Student: The target is 4a-hydroxytetrahydrobiopterin dehydratase from Motilibacter, and the site spans loops, strands and helices. The binder is an antibody Fv.

Target sequence: MADLTPEDVAKALERLPGWSGGTDRISRTVPCLPEGLLDRVHAAEEELDHHVVVEQGVGGTALVAWTHSRGCVTDRDVELALRINALLDHPGA

Starting design: VH: EVQLVESGGGLIQPGGSLRLSCSASEFSFNVRSQTWVRQAPGKGLEWVSIIYRDGIIGYADSVKGRFSISRDDSRNTLYLQMNSLRAEDTAVYYCARTESEKDSSGNDVIKVIWGQGTMVTVSS VL: QSALTQPPSASGSPGQSVTISCTGTRSGTISSDDLSWYQQHPGKAPKLIISEGSIRASGVPARFSGSKSGNRASLTVSGLQTEDEADYYCSSFDIKKEIFVFGTGTKVTVL

Predicted structure:
Amino acid sequence: MADLTPEDVAKALERLPGWSGGTDRISRTVPCLPEGLLDRVHAAEEELDHHVVVEQGVGGTALVAWTHSRGCVTDRDVELALRINALLDHPGA
Amino acid sequence: EVQLVESGGGLIQPGGSLRLSCSASEFSFNVRSQTWVRQAPGKGLEWVSIIYRDGIIGYADSVKGRFSISRDDSRNTLYLQMNSLRAEDTAVYYCARTESEKDSSGNDVIKVIWGQGTMVTVSS
Amino acid sequence: QSALTQPPSASGSPGQSVTISCTGTRSGTISSDDLSWYQQHPGKAPKLIISEGSIRASGVPARFSGSKSGNRASLTVSGLQTEDEADYYCSSFDIKKEIFVFGTGTKVTVL
């Protein structure tokens, strides 16, 4: 597990449409989260042994990734974010 | 070697207020988070509050709305404002700091530095 | 209200091994990346011994090892020494409550 530099985060975000942030946290807000998607996210979290914080708000559902014990974004956060984007691209699978 | 020293503990009546301070002996660019942890006499450890490098704050449910964590980076000091104190808040209060470092192989690891604690007693 | 349950005590003779469990409950999912173990001697502040499930903190002897399977974590102290007599706490981040939690604590006695 590696802590990401500002350059690493910028490069990772190029592969993560919809995600933004910096070395402390990255996040994506989904205005209309597909039905059942959170259950599939939870399954991916268990498979990867890494989790996002889910925050409900007026603009939708925010998925917030950082490694809590490190207090920063690691490569594990990027891996989970990529998996979440794959689920969002294929919500009916 | 960074040292953390807590102060501001003491005896207070229920409903009263205290402000705890945690002074660090030196500045560090590697600080990721700062935490208050308490331990009631003869009991286990309980997380109270955390402030991250980016200023995001967390509180244990038992203290939300009564306690406020803050920091003054120019003074290397962490604070805990404790209001509406109750008997169950009686504990030794520790501050702790999580910093990033590299191990001998160049891997990213964390280090946690603790103060020695300050006693808060809430009693009539 | 701890989401992480540990046995209250464990013991062994010098040179033996002791394993301490830390089990998540319905509100306390354990992630390896957030899992830590702390040692506390009487009257002293806690000390980090294991981070991220299995990474020893600086200066911690190799006889301390950590592992995790599902929502159950383990700390093993092999080759027990008298200075290992202490209280041990696991800790993890509770995603749903957005807070860190400590386990219930285990007193290790060296016989």

Tutor: Structures and binding changes alike come from a computational model, not from measurement. H: and L: mark the antibody's heavy and light chains, each numbered sequentially; target residues have no prefix.

Student: The first round puts tyrosine in place of H:Arg53, glutamate in place of H:Asp108 and asparagine in place of L:Phe93. What happens?

Tutor: Predicted affinity is far lower than at the start. Originally, H:Arg53 forms a salt bridge with Asp24, H:Asp108 hydrogen-bonds to Asp3 and Arg70, and L:Phe93 rests against Trp66 and His68. The variant cannot be placed reliably, so its contacts are unknown.

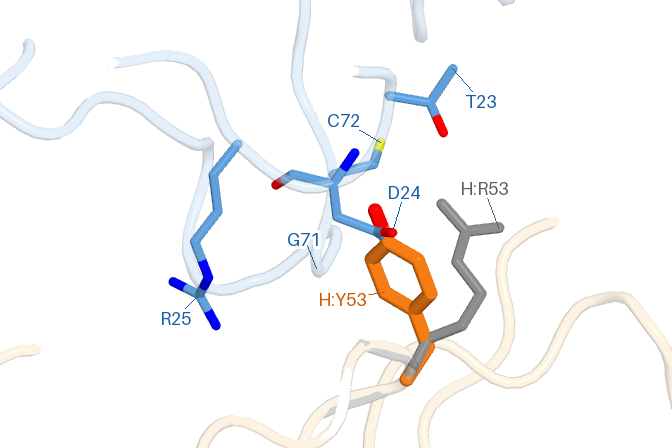
Tyrosine in place of H:Arg53, overlaid on the earlier pose near Asp24 and Arg25, with the old side chain gray, the new orange and target residues blue. Each close-up shows one of several predicted models, with close polar atoms joined by dashes; the description keeps to bonds found in a majority of the models.

Student: What about histidine in place of both H:Tyr52 and L:Ser31, with glycine in place of L:Phe100?

Tutor: The predicted effect is strongly negative. H:His52 keeps Trp66 but loses Gly71, and glycine gives up the ring contact with His68. L:His31 trades a hydrogen bond to the Asp49 backbone for packing, while L:Asp33 loses its salt bridge with Arg76. Any of these could contribute.

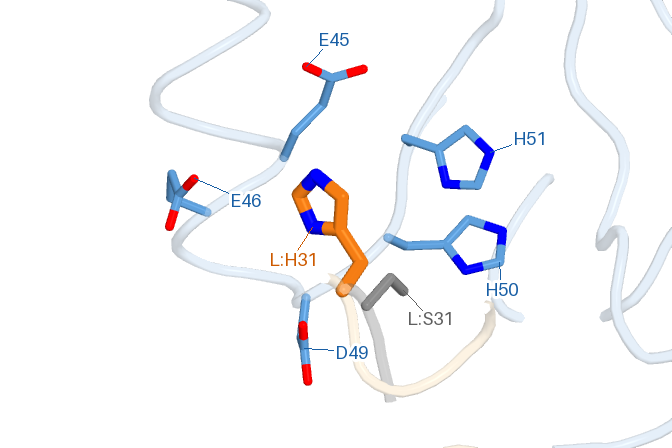
Histidine in place of L:Ser31, near Glu45, Asp49 and His51.

Student: And glutamate in place of H:Asp54, with tyrosine in place of H:Thr98, H:Ile110 and L:Asp34?

Tutor: That is computed to be very unfavorable, with no dependable binding geometry. Beforehand, H:Asp54 pairs with Arg25, H:Thr98 grazes Ser69, H:Ile110 meets Arg70 and L:Asp34 hydrogen-bonds to His68. Three large rings may crowd this short stretch.

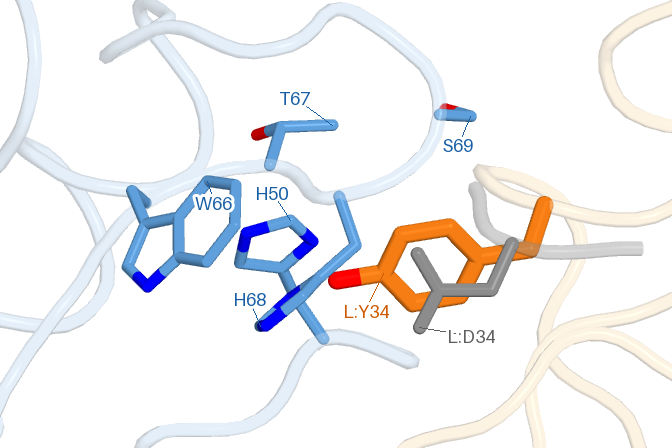
Tyrosine in place of L:Asp34, near His50, His68 and Ser69.

Student: What does glutamine in place of L:Glu98 do alone?

Tutor: Predicted affinity is essentially unchanged. This CDR-L3 glutamate lies against Val53, near the similarly charged Glu55. Glutamine removes the charge but only brushes either residue, so reduced repulsion may offset lost packing. It is not kept.

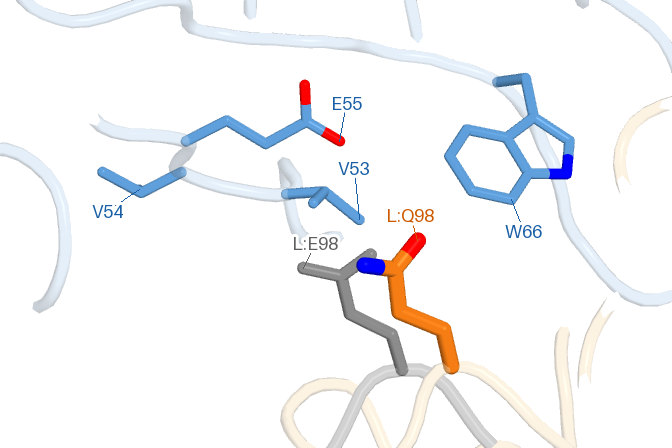
Glutamine in place of L:Glu98, near Val53 and Glu55.

Student: And lysine in place of L:Thr29?

Tutor: The predicted effect is neutral. This CDR-L1 position exchanges a glancing contact with His51 for one with Glu46, without forming a salt bridge. The starting design stays.

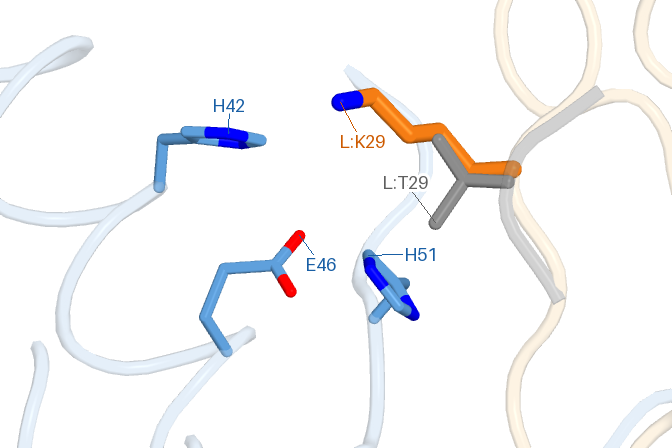
Lysine in place of L:Thr29, near Glu46 and His51.

Student: How about lysine in place of both H:Arg32 and L:Phe93, plus glutamine in place of H:Tyr52?

Tutor: Predicted affinity is much lower. The mutations remove two rings that lie against Trp66, and an arginine that both pairs with Asp3 and hydrogen-bonds to the Arg70 backbone. Lysine preserves that charge, but no trustworthy structure shows what it reaches.

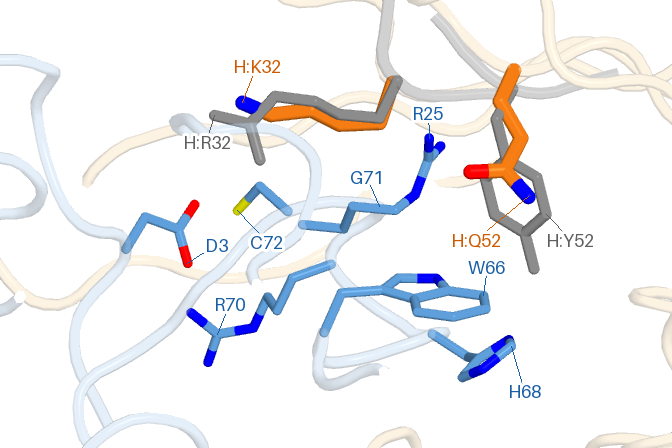
Lysine in place of H:Arg32 and glutamine in place of H:Tyr52, near Asp3, Trp66 and Arg70.

Student: What comes of tyrosine in place of L:Glu98?

Tutor: It is computed to be about neutral. Tyrosine covers Val53 and Trp66 and hydrogen-bonds to Glu55, while L:Ile95 loses its packing against His51. Attractive local contacts need not improve the whole interface, and the mutation is set aside.

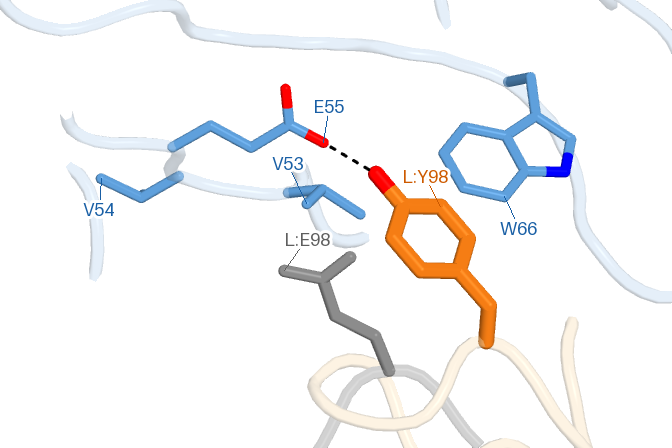
Tyrosine in place of L:Glu98, near Val53, Glu55 and Trp66.

Student: And leucine in place of L:Phe100?

Tutor: Predicted affinity holds level, and phenylalanine stays. Leucine loses the packing against His68, and L:Asp34 loses its hydrogen bond there. New contacts from L:Glu52 to Ser69 and Arg70 may compensate.

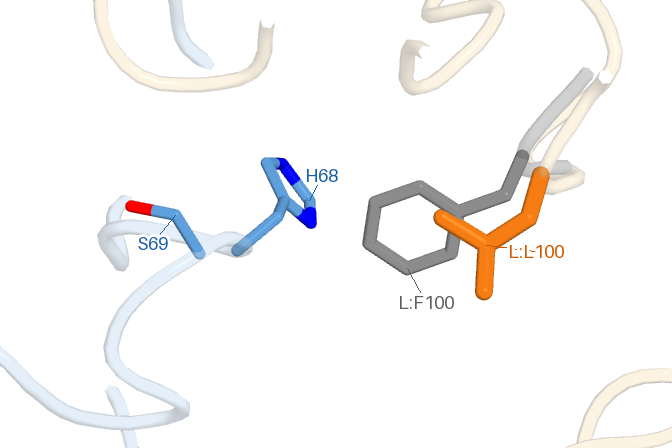
Leucine in place of L:Phe100, near His68 and Ser69.

Student: What follows from serine in place of H:Arg32, valine in place of H:Tyr52 and asparagine in place of H:Ser100?

Tutor: A large negative effect is predicted. H:Asn100 gains a hydrogen bond to the Arg70 backbone, but serine loses the Asp3 salt bridge and valine loses Trp66. Both shorter side chains merely skim the target, suggesting that reach matters here.

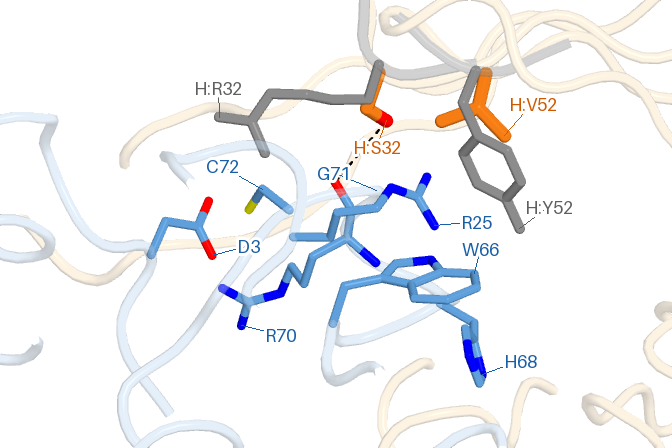
Serine in place of H:Arg32 and valine in place of H:Tyr52, near Asp3, Trp66 and Gly71.

Student: What about glycine in place of H:Ser100?

Tutor: Predicted affinity is higher, making this the best design so far. The CDR-H3 serine hardly reaches Asp3, and glycine has no lasting contact. Elsewhere, H:Tyr52 gains packing against Arg25 and L:Glu52 a hydrogen bond to Ser69. Glycine's backbone freedom may let the interface settle differently.

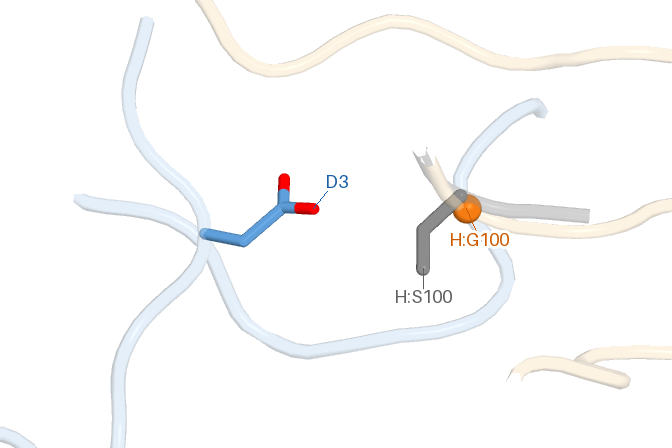
Glycine in place of H:Ser100, near Asp3.

Student: On that background, how do tyrosine in place of H:Ser33, lysine in place of L:Thr29 and glutamine in place of L:Glu98 fare?

Tutor: The predicted effect is positive, and all three carry forward. Where serine has no stable contact, H:Tyr33 in CDR-H1 lies against Ser69 and Gly71 and hydrogen-bonds to the Ser69 backbone. Such small target residues leave room for a ring to approach the main chain. The light-chain replacements make little contact here and are individually neutral in earlier rounds, so tyrosine is the likeliest contributor, though it is not tested alone.

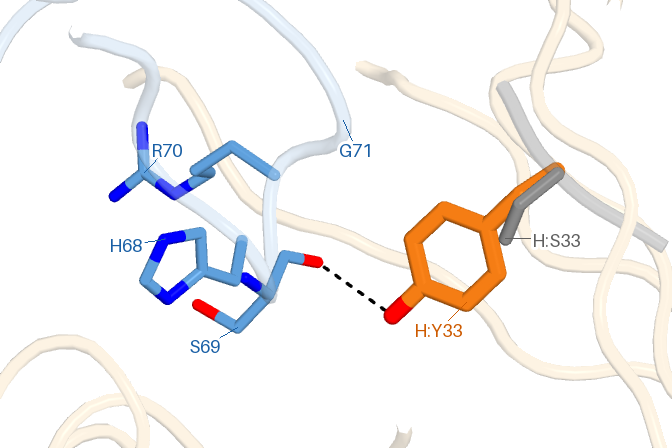
Tyrosine in place of H:Ser33, near Ser69 and Gly71.

Student: Then histidine in place of H:Tyr33, phenylalanine in place of H:Tyr52 and threonine in place of H:Ile110?

Tutor: The combination is computed to be unfavorable. Histidine loses the Ser69 hydrogen bond, and phenylalanine keeps Gly71 but loses Trp66. Threonine replaces packing against Arg70 with a hydrogen bond, apparently too little to compensate.

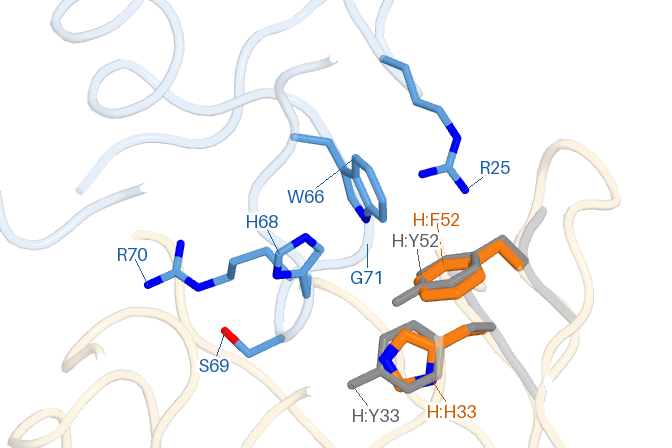
Phenylalanine in place of H:Tyr52 and histidine in place of H:Tyr33, near Trp66, Ser69 and Gly71.

Student: What about tryptophan in place of H:Tyr52, serine in place of H:Gly58, and valine in place of both L:Gly53 and L:Ile95?

Tutor: Predicted affinity is higher, and all four join the best design so far. In CDR-H2, tryptophan keeps Trp66 and Gly71 and extends to Arg25 and His68. H:Ser58 and L:Val53 make no persistent contact, while L:Val95 loosens the packing against His51 and Val53. The broader ring is a plausible explanation, although this round cannot separate the four.

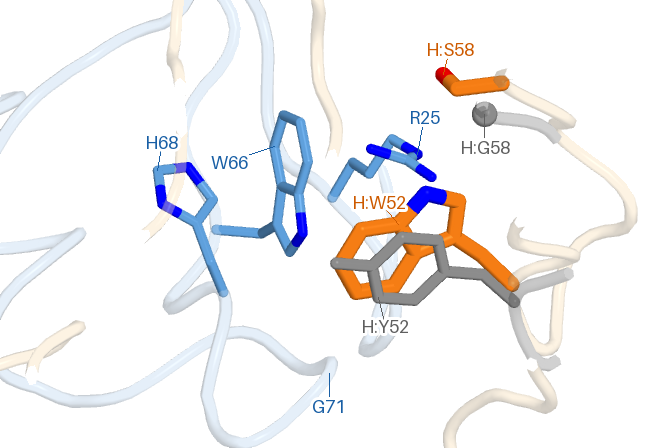
Tryptophan in place of H:Tyr52 and serine in place of H:Gly58, with Arg25, Trp66 and His68.

Student: And glutamine in place of H:Tyr33, asparagine in place of H:Arg53, methionine in place of H:Asp108 and threonine in place of L:Ser31?

Tutor: Together they have a negative predicted effect. Glutamine bonds to the His68 backbone but loses the ring's packing, and asparagine reduces the Asp24 salt bridge to a hydrogen bond. Methionine loses the hydrogen bond to the Asp3 backbone. Threonine's closer contact with His51 seems insufficient in return.

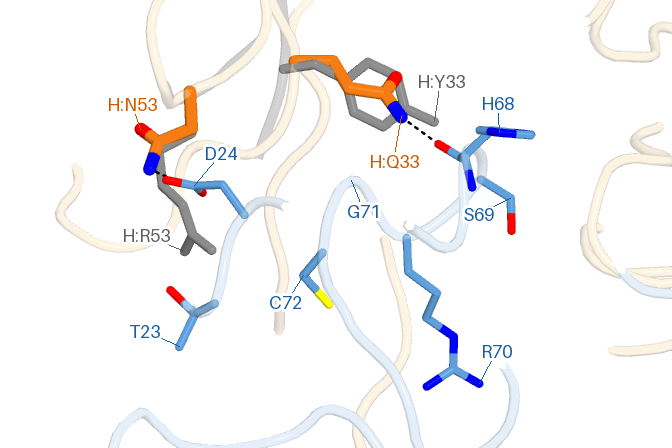
Glutamine in place of H:Tyr33 and asparagine in place of H:Arg53, near Asp24, His68 and Ser69.

Student: What happens with serine in place of H:Tyr33, tyrosine in place of H:Trp52 and threonine in place of H:Ile57?

Tutor: Predicted affinity is lower. Serine gives up Ser69 and Gly71, while tyrosine retains Arg25 and Trp66 but loses His68 and Gly71. Neither H:Ile57 nor its replacement engages the target steadily. This supports the value of the two larger side chains without isolating either.

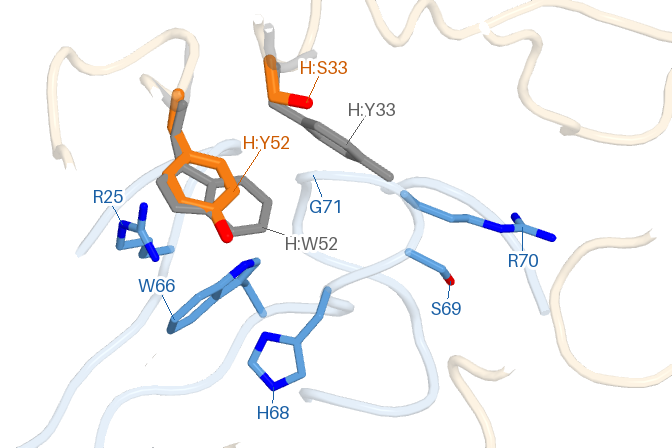
Tyrosine in place of H:Trp52 and serine in place of H:Tyr33, near Trp66, His68 and Gly71.

Student: And tryptophan in place of H:Ile110?

Tutor: The computed effect is negligible, so isoleucine stays. Both lie against Ser69 and Arg70, and the extra bulk finds no new partner.

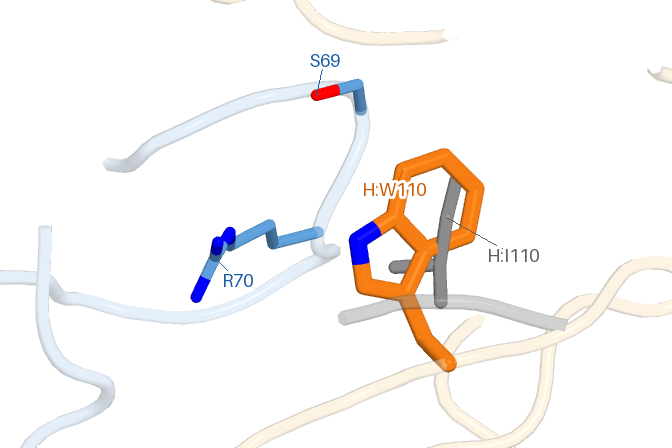
Tryptophan in place of H:Ile110, near Ser69 and Arg70.

Student: How about leucine in place of H:Arg32, tyrosine in place of H:Arg53, glycine in place of H:Asp54 and serine in place of L:Phe100?

Tutor: That is computed to be strongly unfavorable. Salt bridges to Asp3, Asp24 and Arg25 disappear, along with phenylalanine's contact with His68. Leucine still meets Arg70, and tyrosine hydrogen-bonds to Thr23 and Asp24, but these probably cannot replace three charge pairs.

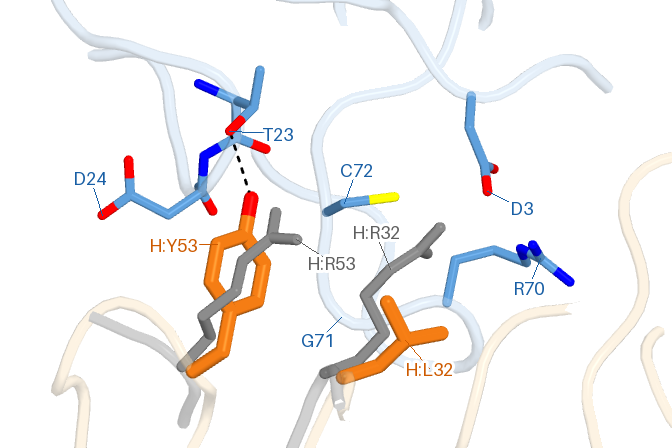
Tyrosine in place of H:Arg53 and leucine in place of H:Arg32, near Asp3, Asp24 and Arg70.

Student: Which design is best overall?

Tutor: The one carrying H:Tyr33, H:Trp52, H:Ser58, H:Gly100, L:Lys29, L:Val53, L:Val95 and L:Gln98. Its predicted affinity is far higher than the starting design's, and its interface is modelled with confidence.

Final design: VH: EVQLVESGGGLIQPGGSLRLSCSASEFSFNVRYQTWVRQAPGKGLEWVSIIWRDGIISYADSVKGRFSISRDDSRNTLYLQMNSLRAEDTAVYYCARTEGEKDSSGNDVIKVIWGQGTMVTVSS VL: QSALTQPPSASGSPGQSVTISCTGTRSGKISSDDLSWYQQHPGKAPKLIISEVSIRASGVPARFSGSKSGNRASLTVSGLQTEDEADYYCSSFDVKKQIFVFGTGTKVTVL

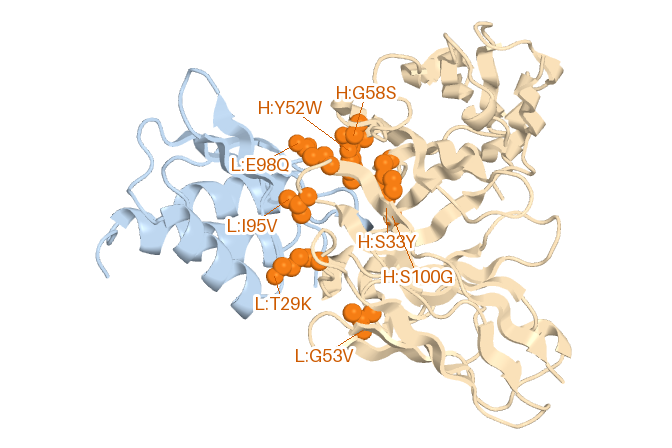
The final complex, with the target pale blue, the binder pale orange and side chains that differ from the start as orange spheres.

Student: So what does this target want from a binder?

Tutor: The predictions favor aromatic cover from Trp66 to Gly71: H:Tyr33 reaching the backbone, broad H:Trp52, and L:Phe93 against Trp66 and His68. They also favor small, flexible H:Gly100.

Around that center, they favor complementary charges: H:Arg32 with Asp3, H:Arg53 with Asp24 and H:Asp54 with Arg25, though these are only changed in groups. The light chain pairs L:Asp33 with Arg76, L:Glu52 with Arg70, L:Lys68 with Asp49 and, in the final model, L:Lys29 with Glu46.

Light-chain positions 98 and 100 tolerate some variation, and extra bulk at H:Ile110 brings no predicted gain. The combinations to avoid are those that shrink the central rings or strip away the surrounding salt bridges.